This site poses a problem of mixed chemistry: phenylalanines and leucines that favor burial lie among acidic side chains and backbone groups that need water or a polar partner. A binder has to cover the first kind without stranding the second. The target was an ArsC family protein from an unclassified Bacteriovorax, possibly one domain of it.

Target sequence: MEYIIWGVGNDDQIGKLIDILNEFEIEVEFRDFRDHPPEFEDLQKWGEFEGEEFPINLRSTFFKKNKKNYDKLNTAKKAEWLARNYHVISRPIIEDGNGEVLSIGGRPERLLKTVFNLNLRDLDF

Starting minibinder, 66 residues: MSRRSRGMRIPRRVVDKIIDRYGPDALAAVRARIIEAESRDPRSNALLDAIYLDVRAEMRARGLLR

In silico complex, binder last:
Amino acid sequence: MEYIIWGVGNDDQIGKLIDILNEFEIEVEFRDFRDHPPEFEDLQKWGEFEGEEFPINLRSTFFKKNKKNYDKLNTAKKAEWLARNYHVISRPIIEDGNGEVLSIGGRPERLLKTVFNLNLRDLDF
Amino acid sequence: MSRRSRGMRIPRRVVDKIIDRYGPDALAAVRARIIEAESRDPRSNALLDAIYLDVRAEMRARGLLR
Repeated sequence: MEYIIWGVGNDDQIGKLIDILNEFEIEVEFRDFRDHPPEFEDLQKWGEFEGEEFPINLRSTFFKKNKKNYDKLNTAKKAEWLARNYHVISRPIIEDGNGEVLSIGGRPERLLKTVFNLNLRDLDF
Repeated sequence: MSRRSRGMRIPRRVVDKIIDRYGPDALAAVRARIIEAESRDPRSNALLDAIYLDVRAEMRARGLLR
């Protein structure tokens, strides 16, 4: 596999991204947080990519409501909490085949351009 | 069989759409886009180059080139 994409499988934006990549025959493995809860090491790696402890979407209303309780948890318990509450994890997460992080977050059009060198504007004739 | 140098395959529907829209002018339309892209960034645009090659190949297959 040349790429790994993490997210939640019912996310329309992630589905759109994957459909376009498949159309261009770009080989990706999709990892759904619902079926593949991230390990502590995954979460730590992603957080480091963003300059944070863990890769949290801070705009999530659910996270904002739980932030006070989350902040009291030690690091191991924060990771367990995030694995259970995966909707708050910044997504999609794109890795190369070696597990190196290429990108976290963003809309499909930007990701196609910046990670996959597919500027959709170049297809609009 | 293509070696690694091409890399990118243009979906047939994209090629067909360009030819359907521009007819005999399809290659001129793609060339104009390439020239425009080069005026903004002189580095080559691999996607547009692949589009040009695939449109040209399909137009030849259809008998639409001179």

All structures and binding outcomes here were computed, not measured.

At the start, binder residues Ile18, Arg21, Tyr22, Val30, Arg33, Leu48 and Ile51, spread over three helices, surrounded the target's terminal Phe125. The binder's N-terminal loop lay against target Glu23, Phe24 and Leu118. Each trial made substitutions in the parent, meaning the best binder so far.

## Trial 1: positions 6 and 50

Changing arginine 6 to asparagine and alanine 50 to valine made the modelled interaction stronger. In the binder's loop, Arg6 had lacked a steady partner, whereas Asn6 hydrogen-bonded to target Tyr3 and the Phe116 backbone. Nearby, binder Ser5 bonded to target Asn117, Met8 reached target Ile26, and Arg9 paired backbones with target Phe24. Position 50 in helix 3 stayed out of contact, so the loop probably explained the gain. Both substitutions were carried forward.

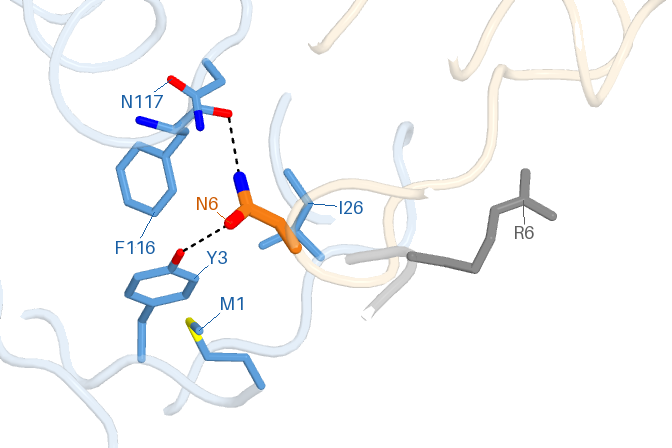
Arginine 6 to asparagine near target Tyr3 and Phe116, with the old binder laid onto the new pose (old side chain gray, new orange, target blue). The close-ups each come from a single predicted structure, whose polar contacts are dashed; some don't hold up in repeat predictions, and the text doesn't count them.

## Trial 2: positions 21, 36 and 44

With arginine 21 to lysine, glutamate 36 to alanine and serine 44 to lysine, predicted affinity was far lower, and no reliable complex emerged. Only Arg21, in helix 1, had held steady contacts, lying against target Phe125 and bonding to its backbone. Lysine keeps the charge but may not have replaced the flat guanidinium group. The parent stayed.

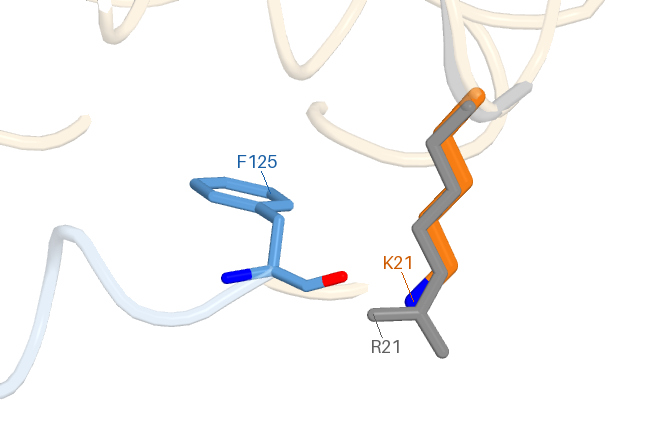
Arginine 21 to lysine beside target Phe125, overlaid on the parent's pose.

## Trial 3: positions 8, 10 and 13

Methionine 8 to lysine, isoleucine 10 to phenylalanine and arginine 13 to tryptophan had a strongly negative predicted effect, leaving the binder's placement uncertain. In the parent's loop, Met8 had covered target Ile26 and Leu118, and Ile10 target Phe24, while Arg13 in helix 1 formed a salt bridge with target Glu23. Charge on a nonpolar patch, extra bulk or the missing ion pair could each have contributed.

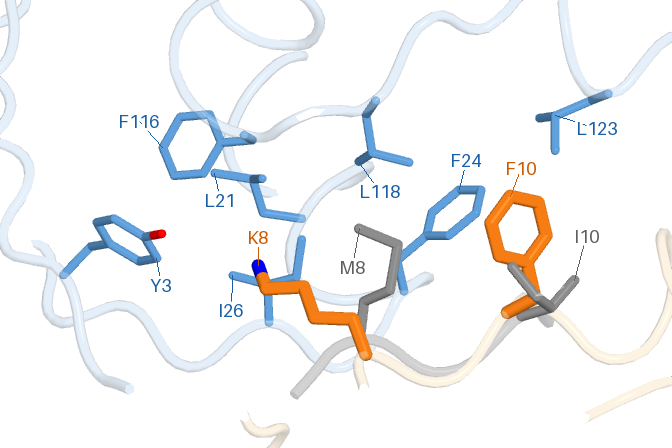
Methionine 8 to lysine and isoleucine 10 to phenylalanine near target Phe24, Ile26 and Leu118, overlaid on the parent's pose.

## Trial 4: positions 30, 33 and 46

The variant combining valine 30 to methionine, arginine 33 to glutamine and alanine 46 to tyrosine was predicted to bind far more weakly. In helix 2, Val30 and Arg33 had touched target Phe125, with Arg33 also bonding to the target's Asp124 backbone. Ala46 in helix 3 had rested on target Asn117. Crowding or glutamine's shorter reach were plausible causes, but there was no dependable model to check.

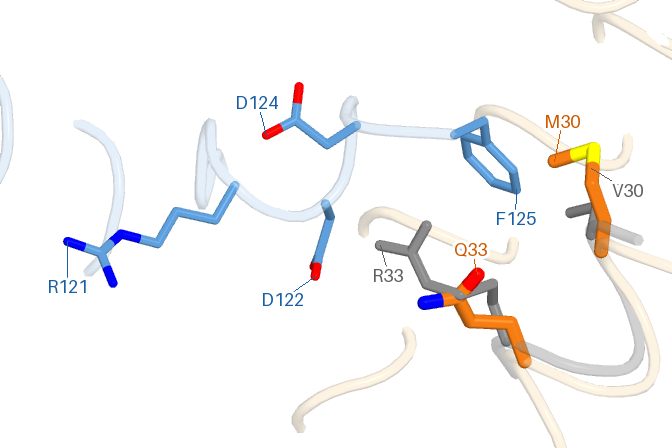
Arginine 33 to glutamine and valine 30 to methionine near target Asp124 and Phe125, overlaid on the parent's pose.

## Trial 5: positions 6 and 30

Asparagine 6 to tyrosine with valine 30 to phenylalanine greatly weakened the modelled interaction, and no convincing docking remained. Large rings replaced both the small amide that bonded to target Tyr3 and Phe116 and the compact side chain beside target Phe125. Either may have been too bulky.

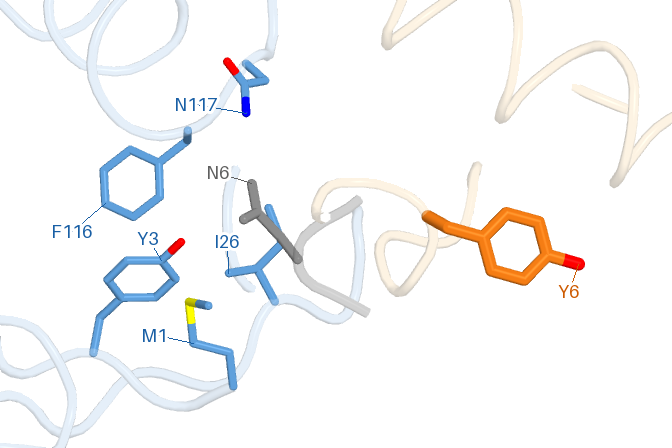
Asparagine 6 to tyrosine near target Tyr3 and Phe116, overlaid on the parent's pose.

## Trial 6: positions 29, 48 and 51

After alanine 29 to leucine, leucine 48 to asparagine and isoleucine 51 to valine, predicted affinity fell sharply and the binding mode became unclear. Ala29 had only grazed target Phe125, whereas Leu48 and Ile51 pressed against it from helix 3, with Leu48 also meeting target Asp122. Putting polar asparagine in this greasy lining was a likely liability.

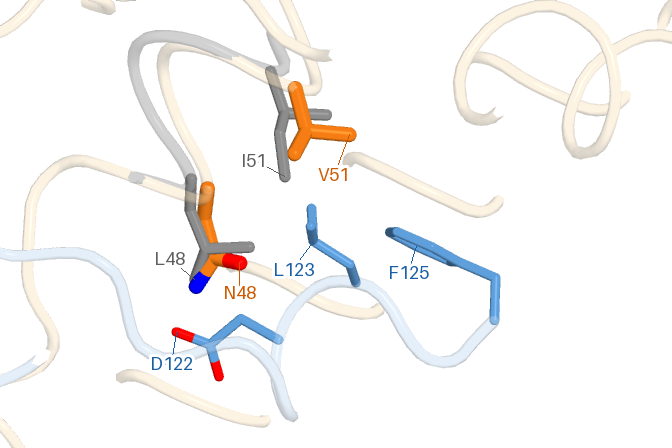
Isoleucine 51 to valine and leucine 48 to asparagine near target Asp122, Leu123 and Phe125.

## Trial 7: positions 43 and 51

Arginine 43 to glutamine with isoleucine 51 to valine left predicted affinity about the same. Neither residue at position 43 had a steady partner, and Val51 still reached target Phe125, though binder Leu47 lost its contact with target Asp122. Valine thus seemed tolerated, pointing to the other substitutions in trial 6. The parent was retained.

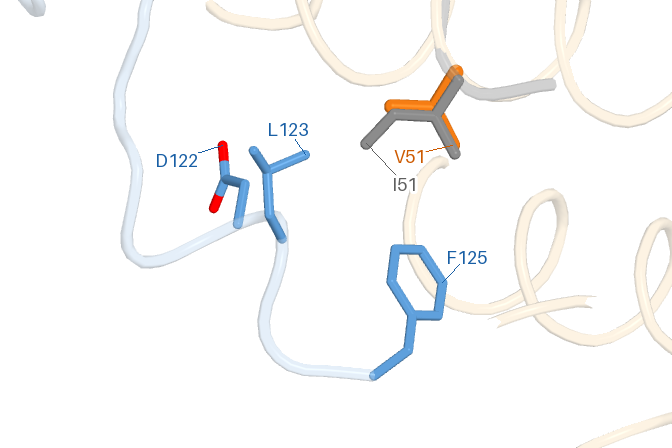
Isoleucine 51 to valine near target Leu123 and Phe125.

## Trial 8: positions 47 and 48

The predicted effect of leucine 47 to tyrosine and leucine 48 to isoleucine was strongly negative, with no trustworthy arrangement of the chains. Leu47 had fitted against target Leu118, Asp122 and Leu123, and Leu48 against target Asp122 and Phe125. Both replacements are largely hydrophobic, which suggested that shape mattered on this face of helix 3.

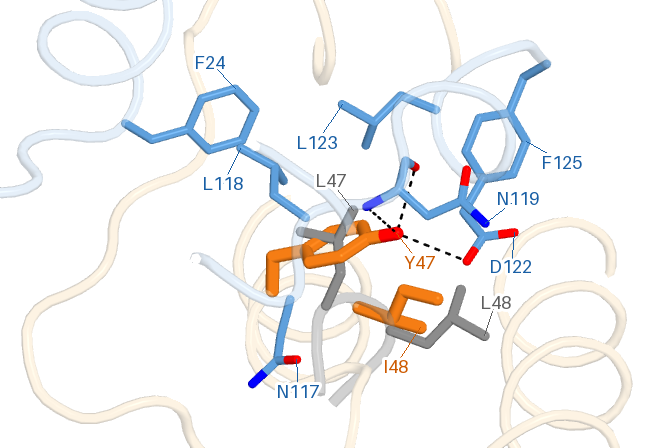
Leucine 47 to tyrosine and leucine 48 to isoleucine near target Leu118, Asp122, Leu123 and Phe125.

## Trial 9: positions 6 and 22

Reverting asparagine 6 to arginine while changing tyrosine 22 to phenylalanine made the modelled interaction much weaker, and the complex was poorly defined. The reversion removed the amide that bonded to target Tyr3 and Phe116. In helix 1, phenylalanine lacked the hydroxyl for bonding to the target's Phe125 backbone. Losing polar anchors in both regions may have been too costly.

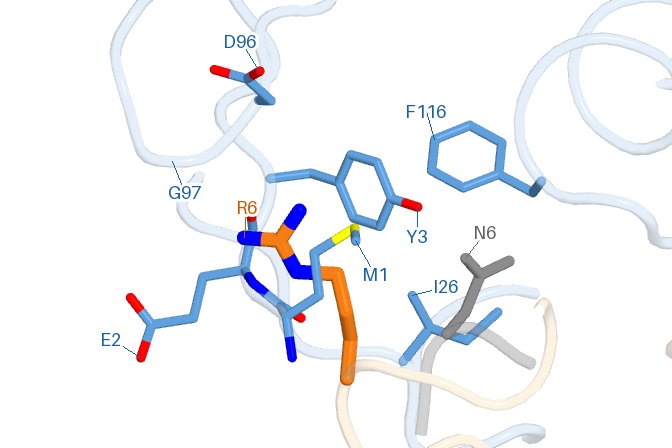
Asparagine 6 to arginine near target Tyr3, Ile26 and Phe116, overlaid on the parent's pose.

## Trial 10: positions 44, 49 and 51

With serine 44 to lysine, aspartate 49 to glutamate and isoleucine 51 to valine, the binder was predicted to bind more tightly. The contacts did not explain why: positions 44 and 49 had no steady partners before or after, Val51 stayed on target Phe125, and binder Leu47 lost target Asp122. Better helix propensity or longer-range attraction to the acidic site was possible. This became the parent.

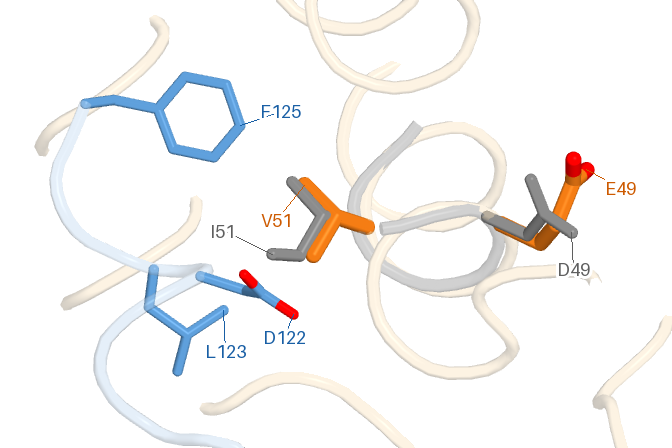
Isoleucine 51 to valine and aspartate 49 to glutamate, with target Asp122, Leu123 and Phe125.

## Trial 11: positions 6 and 22

Asparagine 6 to proline and tyrosine 22 to phenylalanine lowered predicted affinity. In this parent, Asn6 lay against target Tyr3 and Ile26 and hydrogen-bonded to Tyr3 and the Phe116 backbone; proline kept none of that. Binder Tyr22 by now only rested against target Phe125, as did Phe22, so the loop substitution was the likelier cause.

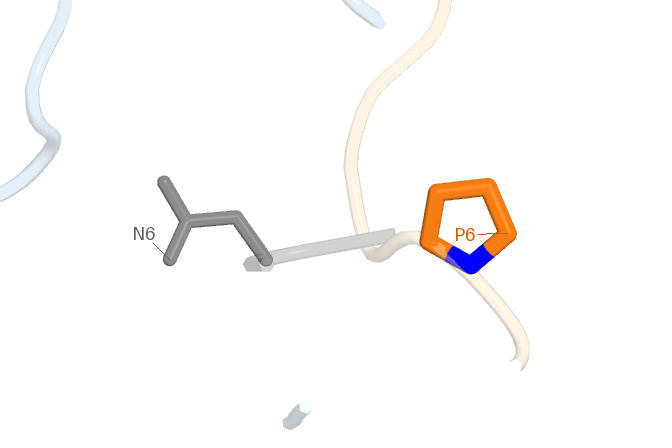
Asparagine 6 to proline, with the old binder laid onto the new pose.

## Trial 12: positions 18, 29 and 33

Isoleucine 18 to valine, alanine 29 to glycine and arginine 33 to tyrosine gave far lower predicted affinity and no credible complex. All three positions had bordered target Phe125, Ala29 only marginally. Valine offers less surface, glycine tends to loosen helices, and tyrosine may have forfeited the bond to the target's Asp124 backbone. Their effects could not be separated.

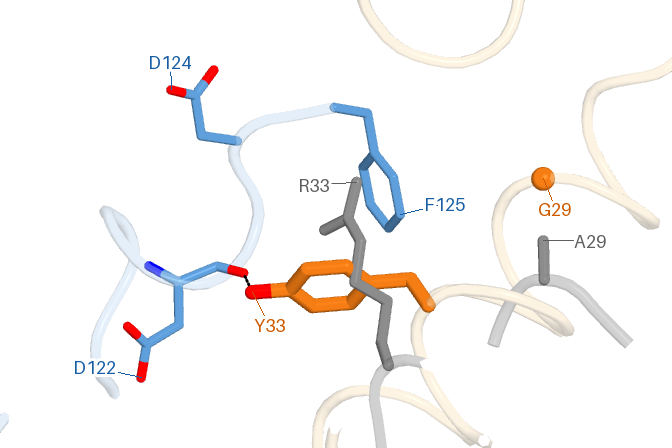
Arginine 33 to tyrosine and alanine 29 to glycine near target Asp124 and Phe125.

## Trial 13: positions 13 and 33

Changing arginine 13 to valine and arginine 33 to phenylalanine had a large negative predicted effect, and the binder could not be placed reliably. Neither nonpolar replacement could reproduce the salt bridge to target Glu23 or the hydrogen bond to target Asp124. Shedding positive charge probably also suited this acidic surface poorly.

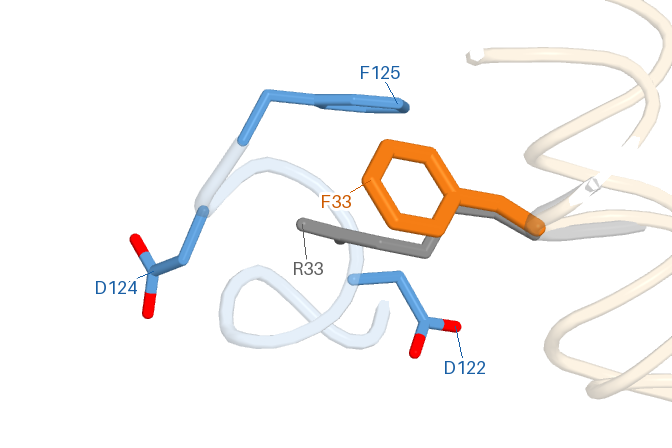
Arginine 33 to phenylalanine near target Asp124 and Phe125, overlaid on the parent's pose.

## Trial 14: positions 33 and 43

Arginine 33 to tyrosine with arginine 43 to histidine made the modelled interaction far weaker. Tyr33 still touched target Phe125 but lost the bond to the Asp124 backbone, and binder Tyr22 came off Phe125. Position 43 had no steady contact either way. The result suggested that packing alone could not replace Arg33.

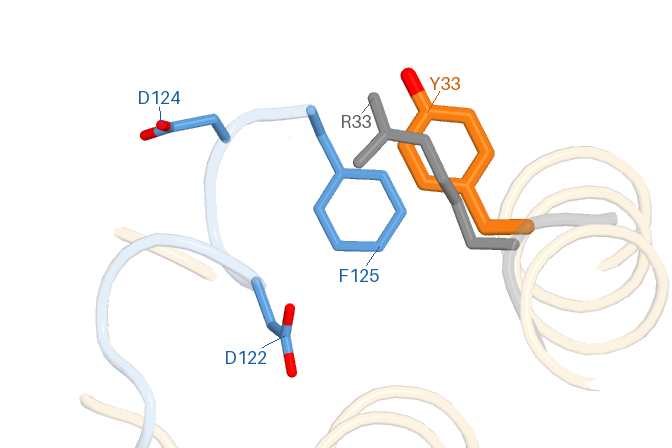
Arginine 33 to tyrosine near target Asp122, Asp124 and Phe125.

## Trial 15: positions 11 and 30

After proline 11 to arginine and valine 30 to tryptophan, the design was predicted to bind much more weakly, in a different orientation. Pro11 in the loop had sat on target Glu23 and Phe24, but Arg11 merely brushed target Asp122. Position 30 left target Phe125 and only skimmed Glu23. Tryptophan may have overfilled the pocket, consistent with the earlier enlargements there.

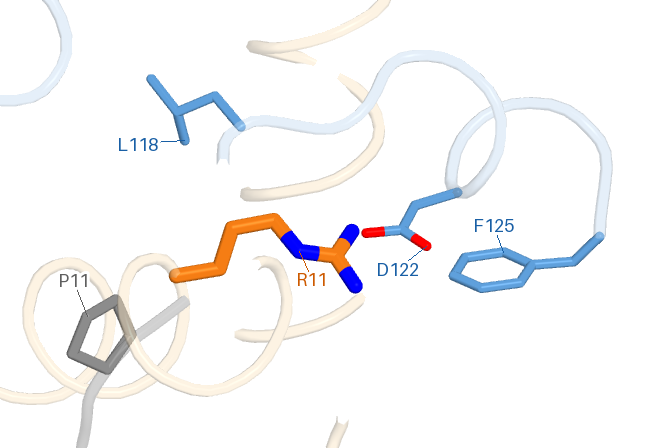
Proline 11 to arginine near target Leu118, Asp122 and Phe125, with the old binder laid onto the new pose.

## Trial 16: positions 14 and 45

Valine 14 to isoleucine and asparagine 45 to lysine gave far higher predicted affinity. In helix 1, Ile14 lightly touched target Phe24 and Leu123, where valine had made no steady contact. Lys45 gave up asparagine's hydrogen bond to target Asp122, but its helix 3 neighbors engaged: Lys44 met Asp122, and Arg43 settled against target Asn117, bonding to it through its own backbone.

Binder Asn6 lost its bond to target Tyr3, and Leu48 its contact with target Asp122. The gain may have reflected a resettling of the interface, which neither substitution could claim alone. Both entered the parent.

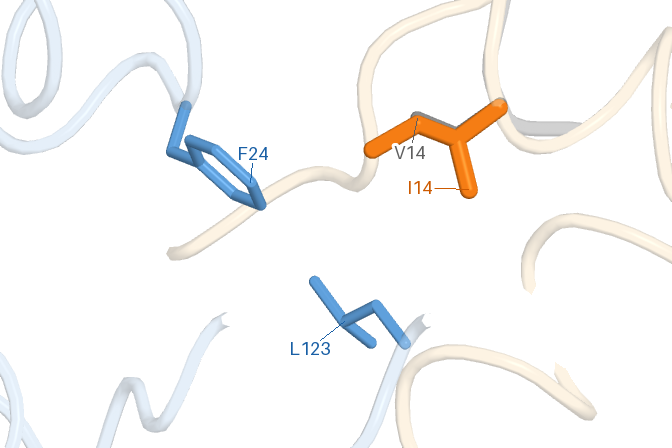
Valine 14 to isoleucine near target Phe24 and Leu123.

## Trial 17: positions 6, 47 and 51

The predicted effect of asparagine 6 to arginine, leucine 47 to phenylalanine and valine 51 to isoleucine was strongly negative. Some contacts grew: Phe47 added target Leu118 and Asp122, Ile51 and Ile14 pressed on target Leu123, and Arg43 bonded to the target's Thr114 backbone. However, Arg6 lost asparagine's hold on target Tyr3, Ile26 and Phe116, and binder Leu48 left target Phe125. Those losses apparently weighed more.

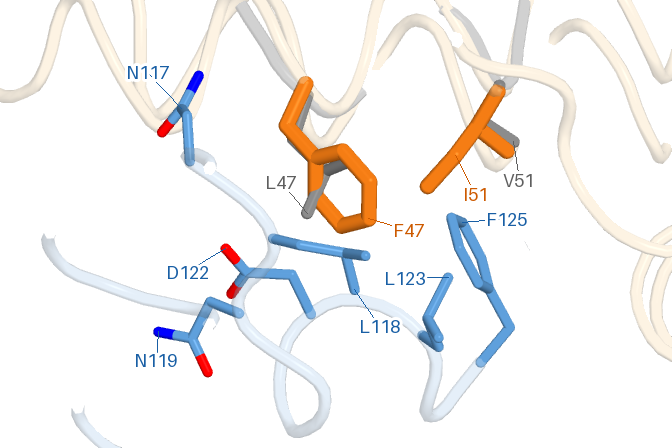
Leucine 47 to phenylalanine and valine 51 to isoleucine near target Leu118, Leu123 and Phe125.

## Trial 18: positions 7, 33 and 43

Glycine 7 to isoleucine, arginine 33 to lysine and arginine 43 to tyrosine greatly weakened the modelled interaction. Loop position 7 traded faint contact with target Phe24 and Glu25 for faint contact with Glu2, and binder Asn6 disengaged. Lys33 stayed on target Phe125 without bonding to Asp124, suggesting that charge alone was insufficient. Tyr43 still touched target Asn117 but lost the hydrogen bonds to it and to the target's Lys113 backbone.

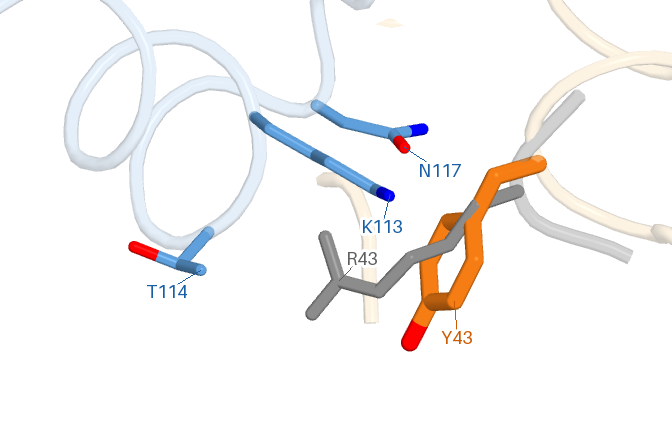
Arginine 43 to tyrosine near target Lys113, Thr114 and Asn117.

## Trial 19: positions 13, 30 and 43

With arginine 13 to isoleucine, valine 30 to lysine and arginine 43 to methionine, predicted affinity was far lower and the docking unresolved. The substitutions removed the side chains that paired with target Glu23 and the Lys113 backbone, and put a charge where valine had met target Phe125. Any of these could have hurt.

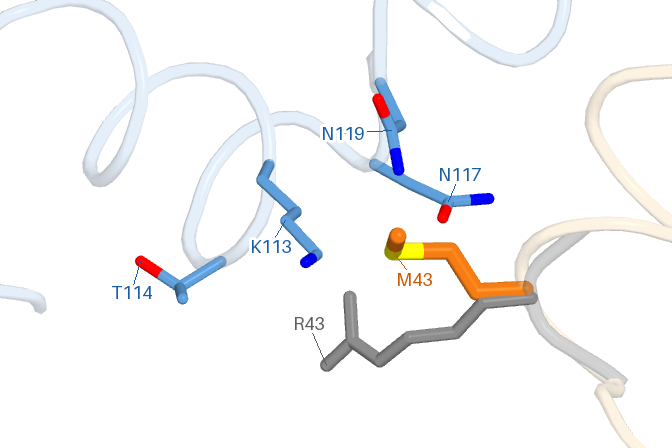
Arginine 43 to methionine near target Lys113 and Asn117, overlaid on the parent's pose.

## What the predictions favor

The best design came from trial 16 and was predicted to bind far more tightly than the start. It carried Asn6, Ile14, Lys44, Lys45, Glu49, Val50 and Val51.

Final sequence: MSRRSNGMRIPRRIVDKIIDRYGPDALAAVRARIIEAESRDPRKKALLEVVYLDVRAEMRARGLLR

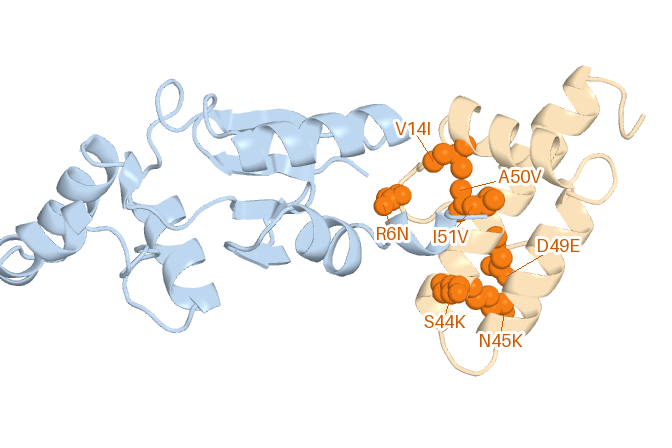
The final complex, with the target pale blue, the binder pale orange and side chains differing from the start as orange spheres.

The predictions favor a pocket for target Phe125 lined by aliphatic Ile18, Val30, Leu48 and Val51 and the ring of Tyr22, with binder Arg21 and Arg33 bonding to the target's terminal backbone. In the binder's loop, they favor a small amide at position 6 for the target's Phe116 backbone, and nonpolar Met8, Ile10 and Pro11 around target Phe24. Binder Leu47 and, more lightly, Ile14 cover target Leu123. Basic side chains complete the interface: Arg13 for target Glu23, Lys44 for target Asp122, and Arg43 for the target's Lys113 backbone.

Because substitutions always came in groups, rules for single positions remain inferences. The predictions argue most consistently against replacing binder Asn6 or Arg33 and against enlarging Val30. They also discourage polar residues in the pocket's aliphatic lining, and trading a hydrogen bond for aromatic bulk.